Our target was a four helix bundle protein from a Phycisphaeraceae bacterium.

Its sequence: MPLDASYKKLPACRTSMRLASAVYALTRHFPDDEKSGLSATLKRSAAALPTRLAESHQAADPDGSARAIDGAQTALRELGAYLDVAQRLRMTSRWRFRAARRQADKLADRLGAMVDRLSEADAERIS

The starting antibody Fv, numbered sequentially along each chain: VH: QVQLVESGGGVVQPGRSLRLSCAASGFTFSDTDMHWVRQAPGKGLEWVALIRSDGSKKYYSDSVKGRFTISRDNSKNTLYLQLKSLRPDDTAVYYCVGTKKLGFSEAFAHWGQGTLVTVSS VL: DIQMTQSPSSLSASIGDRVTITCRASRHVARRLNWYQHKPGRAPKLLIYEADNLHAGVPSRFSGSGSGTDFTFTISSLQPEDFATYYCQQTRSALSAFGGGTKVDIK

Folding the sequences together gives this model.
């Protein structure tokens, strides 16, 4: 069987790709002396999100799905914190952060919807 | 300012029915999942029931399933709990609870002051 | 069902003490664990959401930690207004559940 690529069509996966693109675009405007520091950390955090969502899609059981979604939410929270630090330190102009924050907020909503579906599946399986 | 006001509590005999109401204001009720939580005298908090914001899904604890019915009227910003076949161990303060999205999930952020239901002969 | 085991069931402490309460879930709940304060005759109050996030208006002496199955709630310096019963709650399942509660009394 070919590797299943259907996770790429998931709304959360598409949003995570847009978020990663927005973070990479944002960090190009950071000072050069931050390219290996905060810039690299932001890019690494953003790039991990699609991978964690792929893991959630392929998980064999609800506990595996829950761990993968938790991993994605943790990574998103960390990315949000790093964006806050970068903005407070004025790594670039404030308006340049808007695209990344918009996609992060949208991904948070998408992950919340995935959690809701998992919680209902747990409740319906037990009952 | 968020307010949840329960009403309809009282003293009833075992086997009887009672209907609790919860009037909601200060938030968008139709976007909010709603719960009932109760506390029997000398006991801890017990989750009772959930209704999704659009009324599409309802969930009950095993202790009340088949006897209690949760419902809502979004046009009146009102949550209901129909309690049937009441037993003495249903005696409790019943709280109306609204969720708020905090972080990536929903928390029980909005609580009423509760209404007392006493089931006694 | 996901069961919550909370300990201790009660404790006595002096004003200024550090108070620690634990909560264990029977299944992995990720960070879907909240903490509440409940005083007699009043509505329960949300203190901590998603394991370690302080709800708006909650004093910084309250904190939470943990993920998965083991969670801790801490009051760093107990104040007179902190006499209450504290509850953990899992929200991973639509069939939510509270821990049994921890009553905190002044010594």

Every structure and every change in binding you will meet here was predicted by computation, and none was checked by measurement.

We began with light-chain R27K, and this variant probably bound less strongly than the starting design, our first template. In CDR-L1, the arginine had formed salt bridges with the target's D63 and D122, despite lying near the positive R125. The lysine variant could not be placed reliably, so its contacts were unknown. Lysine keeps the charge, but it may lack the broad guanidinium group needed to span those aspartates.

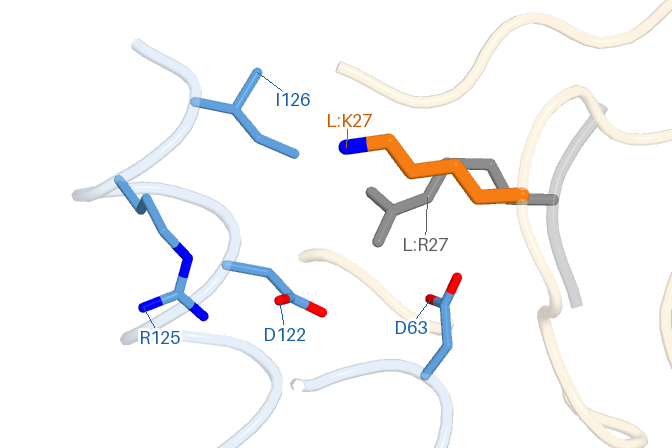
Light-chain R27K beside target D63, D122 and R125, with the old side chain in gray, the new one in orange and target residues in blue. Dashes in these pictures mark polar contacts in a single prediction; a bond that most other predictions lack is treated as absent in the text.

When light-chain A94R was applied in CDR-L3, predicted binding stayed about the same. The alanine had made a backbone hydrogen bond with the target's S119. Arginine formed a salt bridge with target D116 and lay against S119, E120 and A123. Elsewhere, though, light-chain R27 lost its bridge to target D122, and heavy-chain Y59 its hydrogen bond to target E124. Gains and losses may have cancelled, and the template stayed.

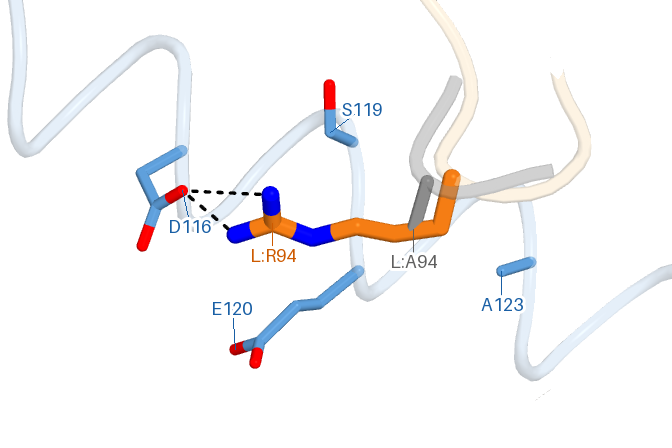
Light-chain A94R with target D116, S119, E120 and A123.

The predicted outcome of heavy-chain F104L was no real change in binding. This CDR-H3 phenylalanine had rested on the target's Q73, L76, R77 and A108. The smaller leucine kept only Q73 and A108, while light-chain D52 picked up a salt bridge with target R77. The aromatic ring therefore seemed dispensable, but the mutation was not adopted.

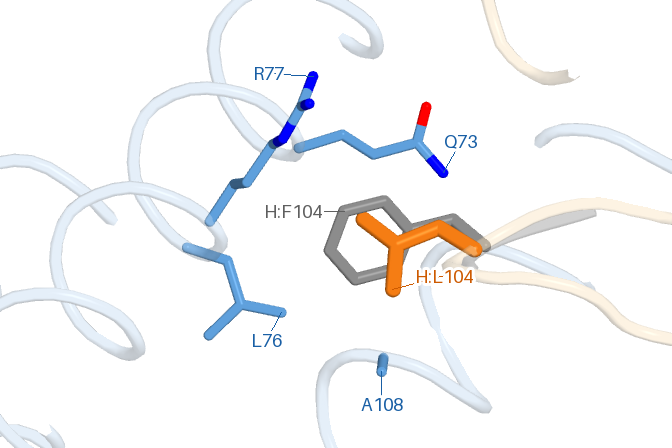
Heavy-chain F104L with target Q73, L76, R77 and A108.

Next came light-chain A30I, a variant that probably bound far more strongly. Alanine, in CDR-L1, had touched only the target's D70. Isoleucine reached A66 and V115 as well, and neighbouring light-chain H28 gained a hydrogen bond to target D70. The likely explanation is that a larger hydrophobic side chain filled space between the target's helices that a methyl group had left empty. This became the template.

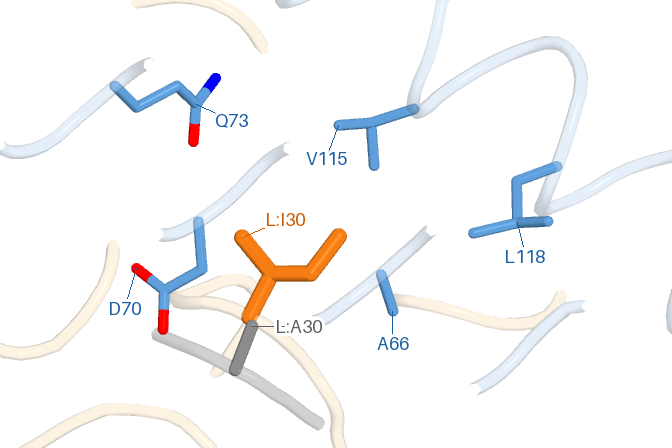
Light-chain A30I among target A66, D70, V115 and L118.

With light-chain L95R applied, binding was expected to persist essentially unchanged. The CDR-L3 leucine had packed against the target's A123 and I126. Arginine held on to A123 but found no salt bridge, and light-chain D1 took over the contact with target I126. Light-chain H28 and S67 lost their hydrogen bonds to target D70. The position appeared tolerant, and the template kept its leucine.

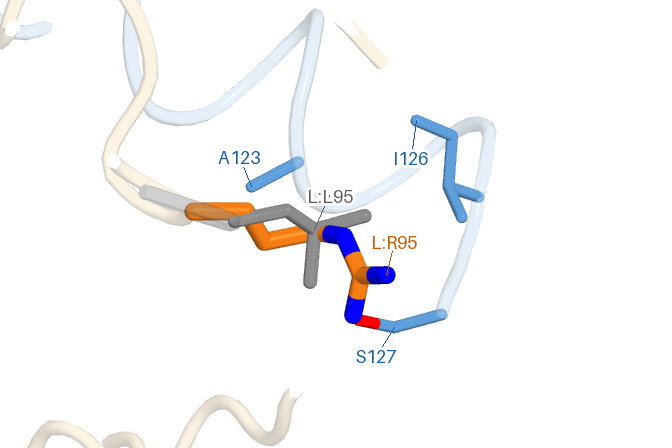
Light-chain L95R near target A123, I126 and S127.

The computed result of light-chain S93N, also in CDR-L3, was a loss of binding. Serine had only grazed the target's S119, D122 and A123, whereas asparagine pressed against S119 and D122. However, light-chain L95 came away from target A123, and light-chain S67 lost its hydrogen bond to target D70. Perhaps the extra bulk shifted the loop, so that closer contact here cost contact elsewhere. Serine stayed.

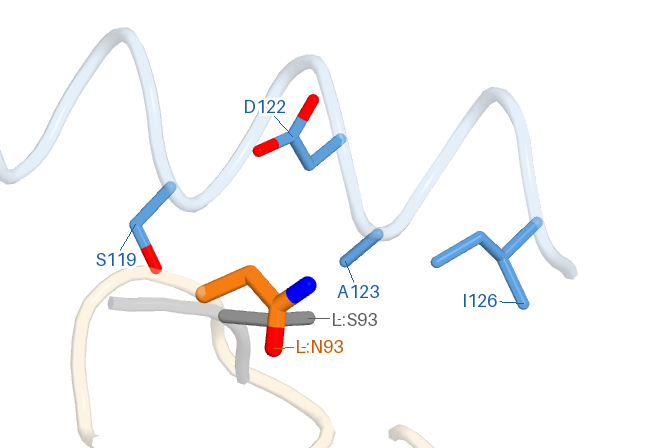
Light-chain S93N with target S119, D122 and A123.

The following trial combined light-chain R31Y and A94S, and the variant probably bound far less strongly. In the template, light-chain R31 lay against the target's R77 despite their like charges, and the backbone of light-chain A94 hydrogen-bonded to target S119. No trustworthy arrangement emerged for the double mutant. We cannot assign the loss to either mutation, and neither was carried forward.

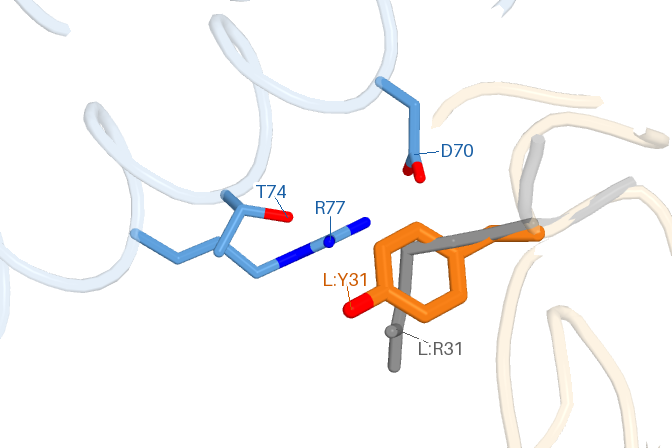
Light-chain R31Y near target D70, T74 and R77.

When light-chain R92S was applied, predicted binding weakened sharply. This CDR-L3 arginine had bridged to the target's D63 and D122, the same aspartates that light-chain R27 engaged, and its backbone had hydrogen-bonded to target S119. The serine variant's position on the target was too uncertain to read. Still, a short, neutral side chain cannot make those salt bridges, which plausibly explains the loss. The arginine remained.

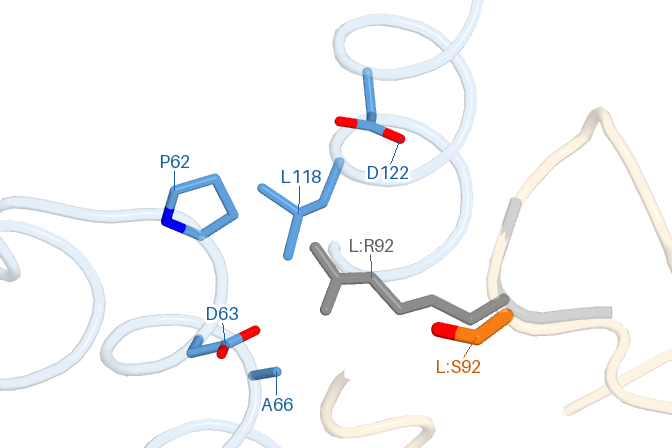
Light-chain R92S with target D63, A66, L118 and D122.

The predicted outcome of light-chain I30L was a gain in binding. Leucine preserved isoleucine's contacts with the target's A66, D70 and V115, and added I69. These side chains are the same size, so the difference was presumably shape: leucine branches one carbon farther from the backbone, which may have let it reach deeper between the helices. The leucine variant became the template.

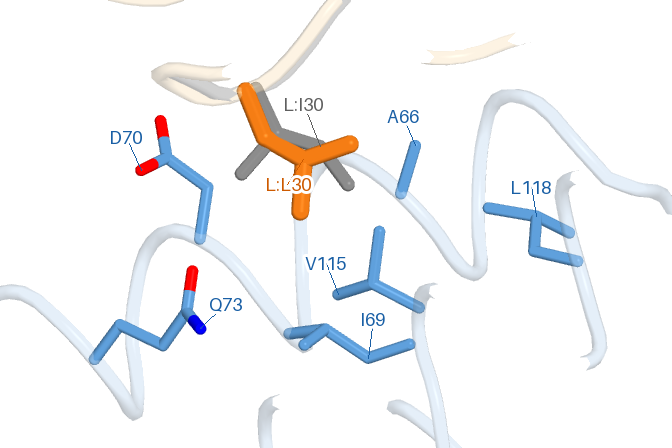
Light-chain I30L among target A66, I69, D70 and V115.

Then heavy-chain F104S was paired with light-chain L30F, giving a variant that probably bound far less strongly. Heavy-chain F104 had been packing on the target's A108, while serine merely brushed Q73. At light-chain position 30, phenylalanine kept all of leucine's partners and added target L118. The ring may have crowded that site, or the lost heavy-chain packing may have mattered; this trial could not separate the two. The template was unchanged.

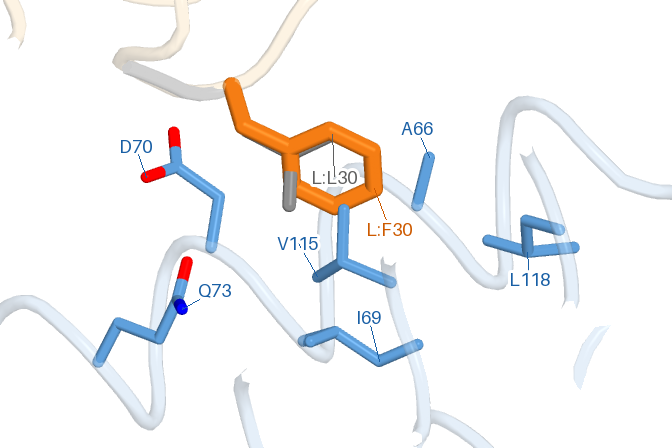
Light-chain L30F among target A66, I69, D70, V115 and L118.

With light-chain R27T applied, binding was expected to weaken greatly. Arginine's salt bridges to the target's D63 and D122 gave way to a hydrogen bond with D63 alone. Threonine is short and uncharged, and its hydroxyl was apparently a poor substitute in so acidic a spot. We stayed with arginine.

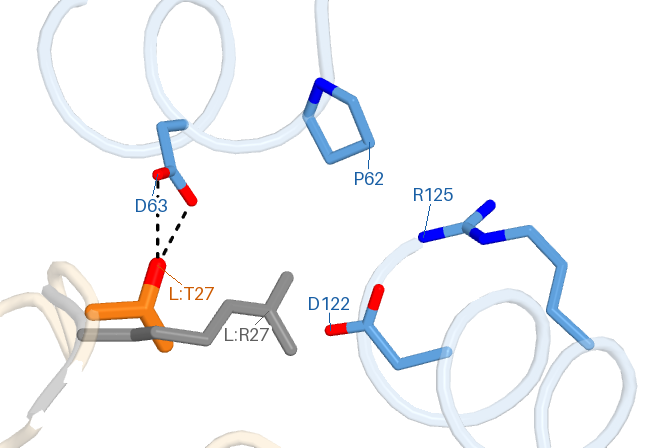
Light-chain R27T with target D63, D122 and R125.

The computed outcome of light-chain R31Q was a loss of binding. Glutamine replaced the like-charge contact with the target's R77 by a hydrogen bond to that same residue. You might expect that to help, and the contacts did not explain why it failed to. Arginine's packing against R77, or its attraction to the target's many acidic residues, may have counted for more. The mutation was dropped.

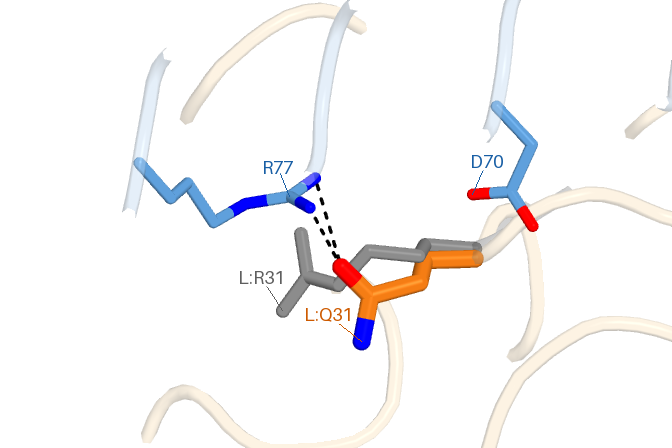
Light-chain R31Q near target D70 and R77.

The heavy-chain Y59H variant probably bound about as strongly as the template. In CDR-H2, tyrosine had rested on the target's A123. Histidine kept that contact and added packing and a hydrogen bond with target E120, but heavy-chain K57 lost its salt bridge to that glutamate. It looked like an even trade, and tyrosine was retained.

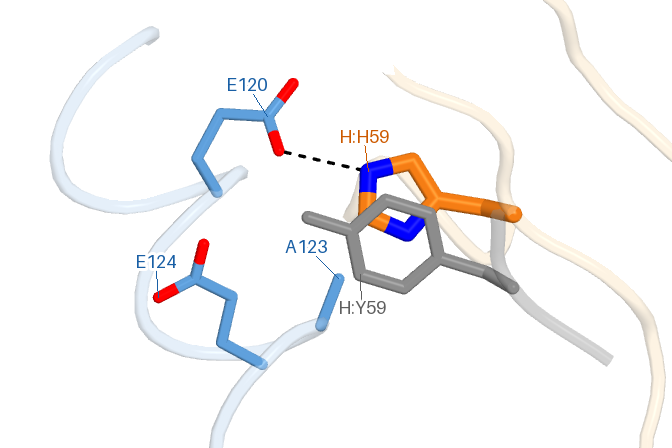
Heavy-chain Y59H with target E120, A123 and E124.

When light-chain R27V was applied, predicted binding weakened. Valine made only glancing contact with the target's D63, where arginine had bridged to both D63 and D122. Lysine, threonine and valine had now all fallen short, which suggested that this site needed arginine's combination of reach, charge and hydrogen bonding. The template stood.

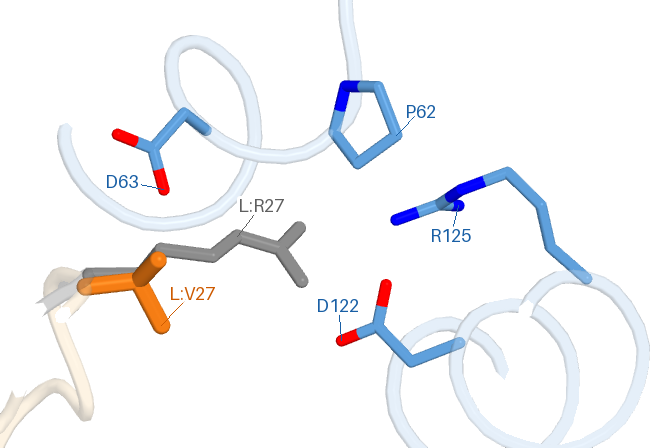
Light-chain R27V with target D63, D122 and R125.

The predicted outcome of heavy-chain F104S together with light-chain A94V was a gain in binding. The serine gave up phenylalanine's packing on the target's A108 and only skimmed Q73, A108 and G112. Valine packed against target S119, while the backbone hydrogen bonds to S119 from light-chain positions 92 and 94 disappeared. That new packing may have helped, but neither mutation was tried alone, so the credit belongs to the pair. Both were kept. Since F104S was tolerated here, suspicion for the earlier double mutant's loss leaned toward light-chain L30F, though without proof.

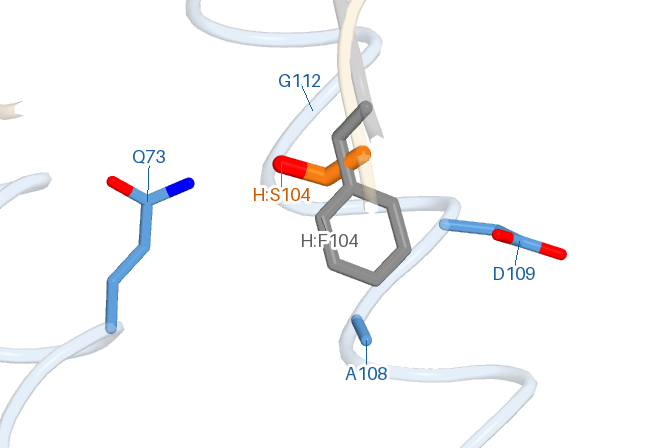
Heavy-chain F104S with target Q73, A108 and G112.

That gave us the best design of the run, carrying light-chain A30L and A94V and heavy-chain F104S. It was predicted to bind far more strongly than the start, with moderate confidence in the modelled interface.

Its sequence: VH: QVQLVESGGGVVQPGRSLRLSCAASGFTFSDTDMHWVRQAPGKGLEWVALIRSDGSKKYYSDSVKGRFTISRDNSKNTLYLQLKSLRPDDTAVYYCVGTKKLGSSEAFAHWGQGTLVTVSS VL: DIQMTQSPSSLSASIGDRVTITCRASRHVLRRLNWYQHKPGRAPKLLIYEADNLHAGVPSRFSGSGSGTDFTFTISSLQPEDFATYYCQQTRSVLSAFGGGTKVDIK

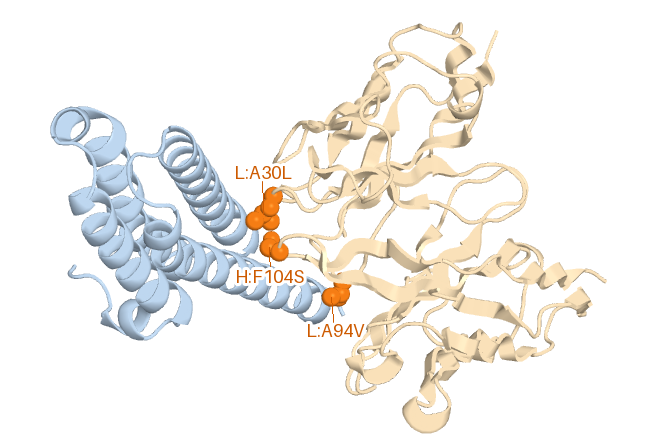
The final complex, with the target in pale blue, the binder in pale orange and the side chains that differ from the start as orange spheres.

So what did this target want? The predictions favored, first, arginines at light-chain 27 and 92, facing the target's D63 and D122. Second, they favored a medium-sized aliphatic side chain at light-chain 30, best of all leucine, against target A66, I69, D70 and V115. They also preferred arginine at light-chain 31, despite the target's R77 beside it, and serine over asparagine at light-chain 93. Valine at light-chain 94 with serine at heavy-chain 104 was favored as a pair.

Around that core, the final model had salt bridges from heavy-chain R52 and K57 to target E120, from K57 to target E124, from heavy-chain K101 to target D109, and from light-chain R32 to target D116, though these binder residues were never mutated. Heavy-chain 59 and light-chain 95, both resting on target A123, each tolerated the substitution tried.

The predictions argued against replacing the arginines at light-chain 27, 31 and 92, even with lysine at 27, and more tentatively against an aromatic ring at light-chain 30. They favored matching this acidic helical surface with arginines and filling its hydrophobic patch snugly, without giving up existing contacts to make new ones.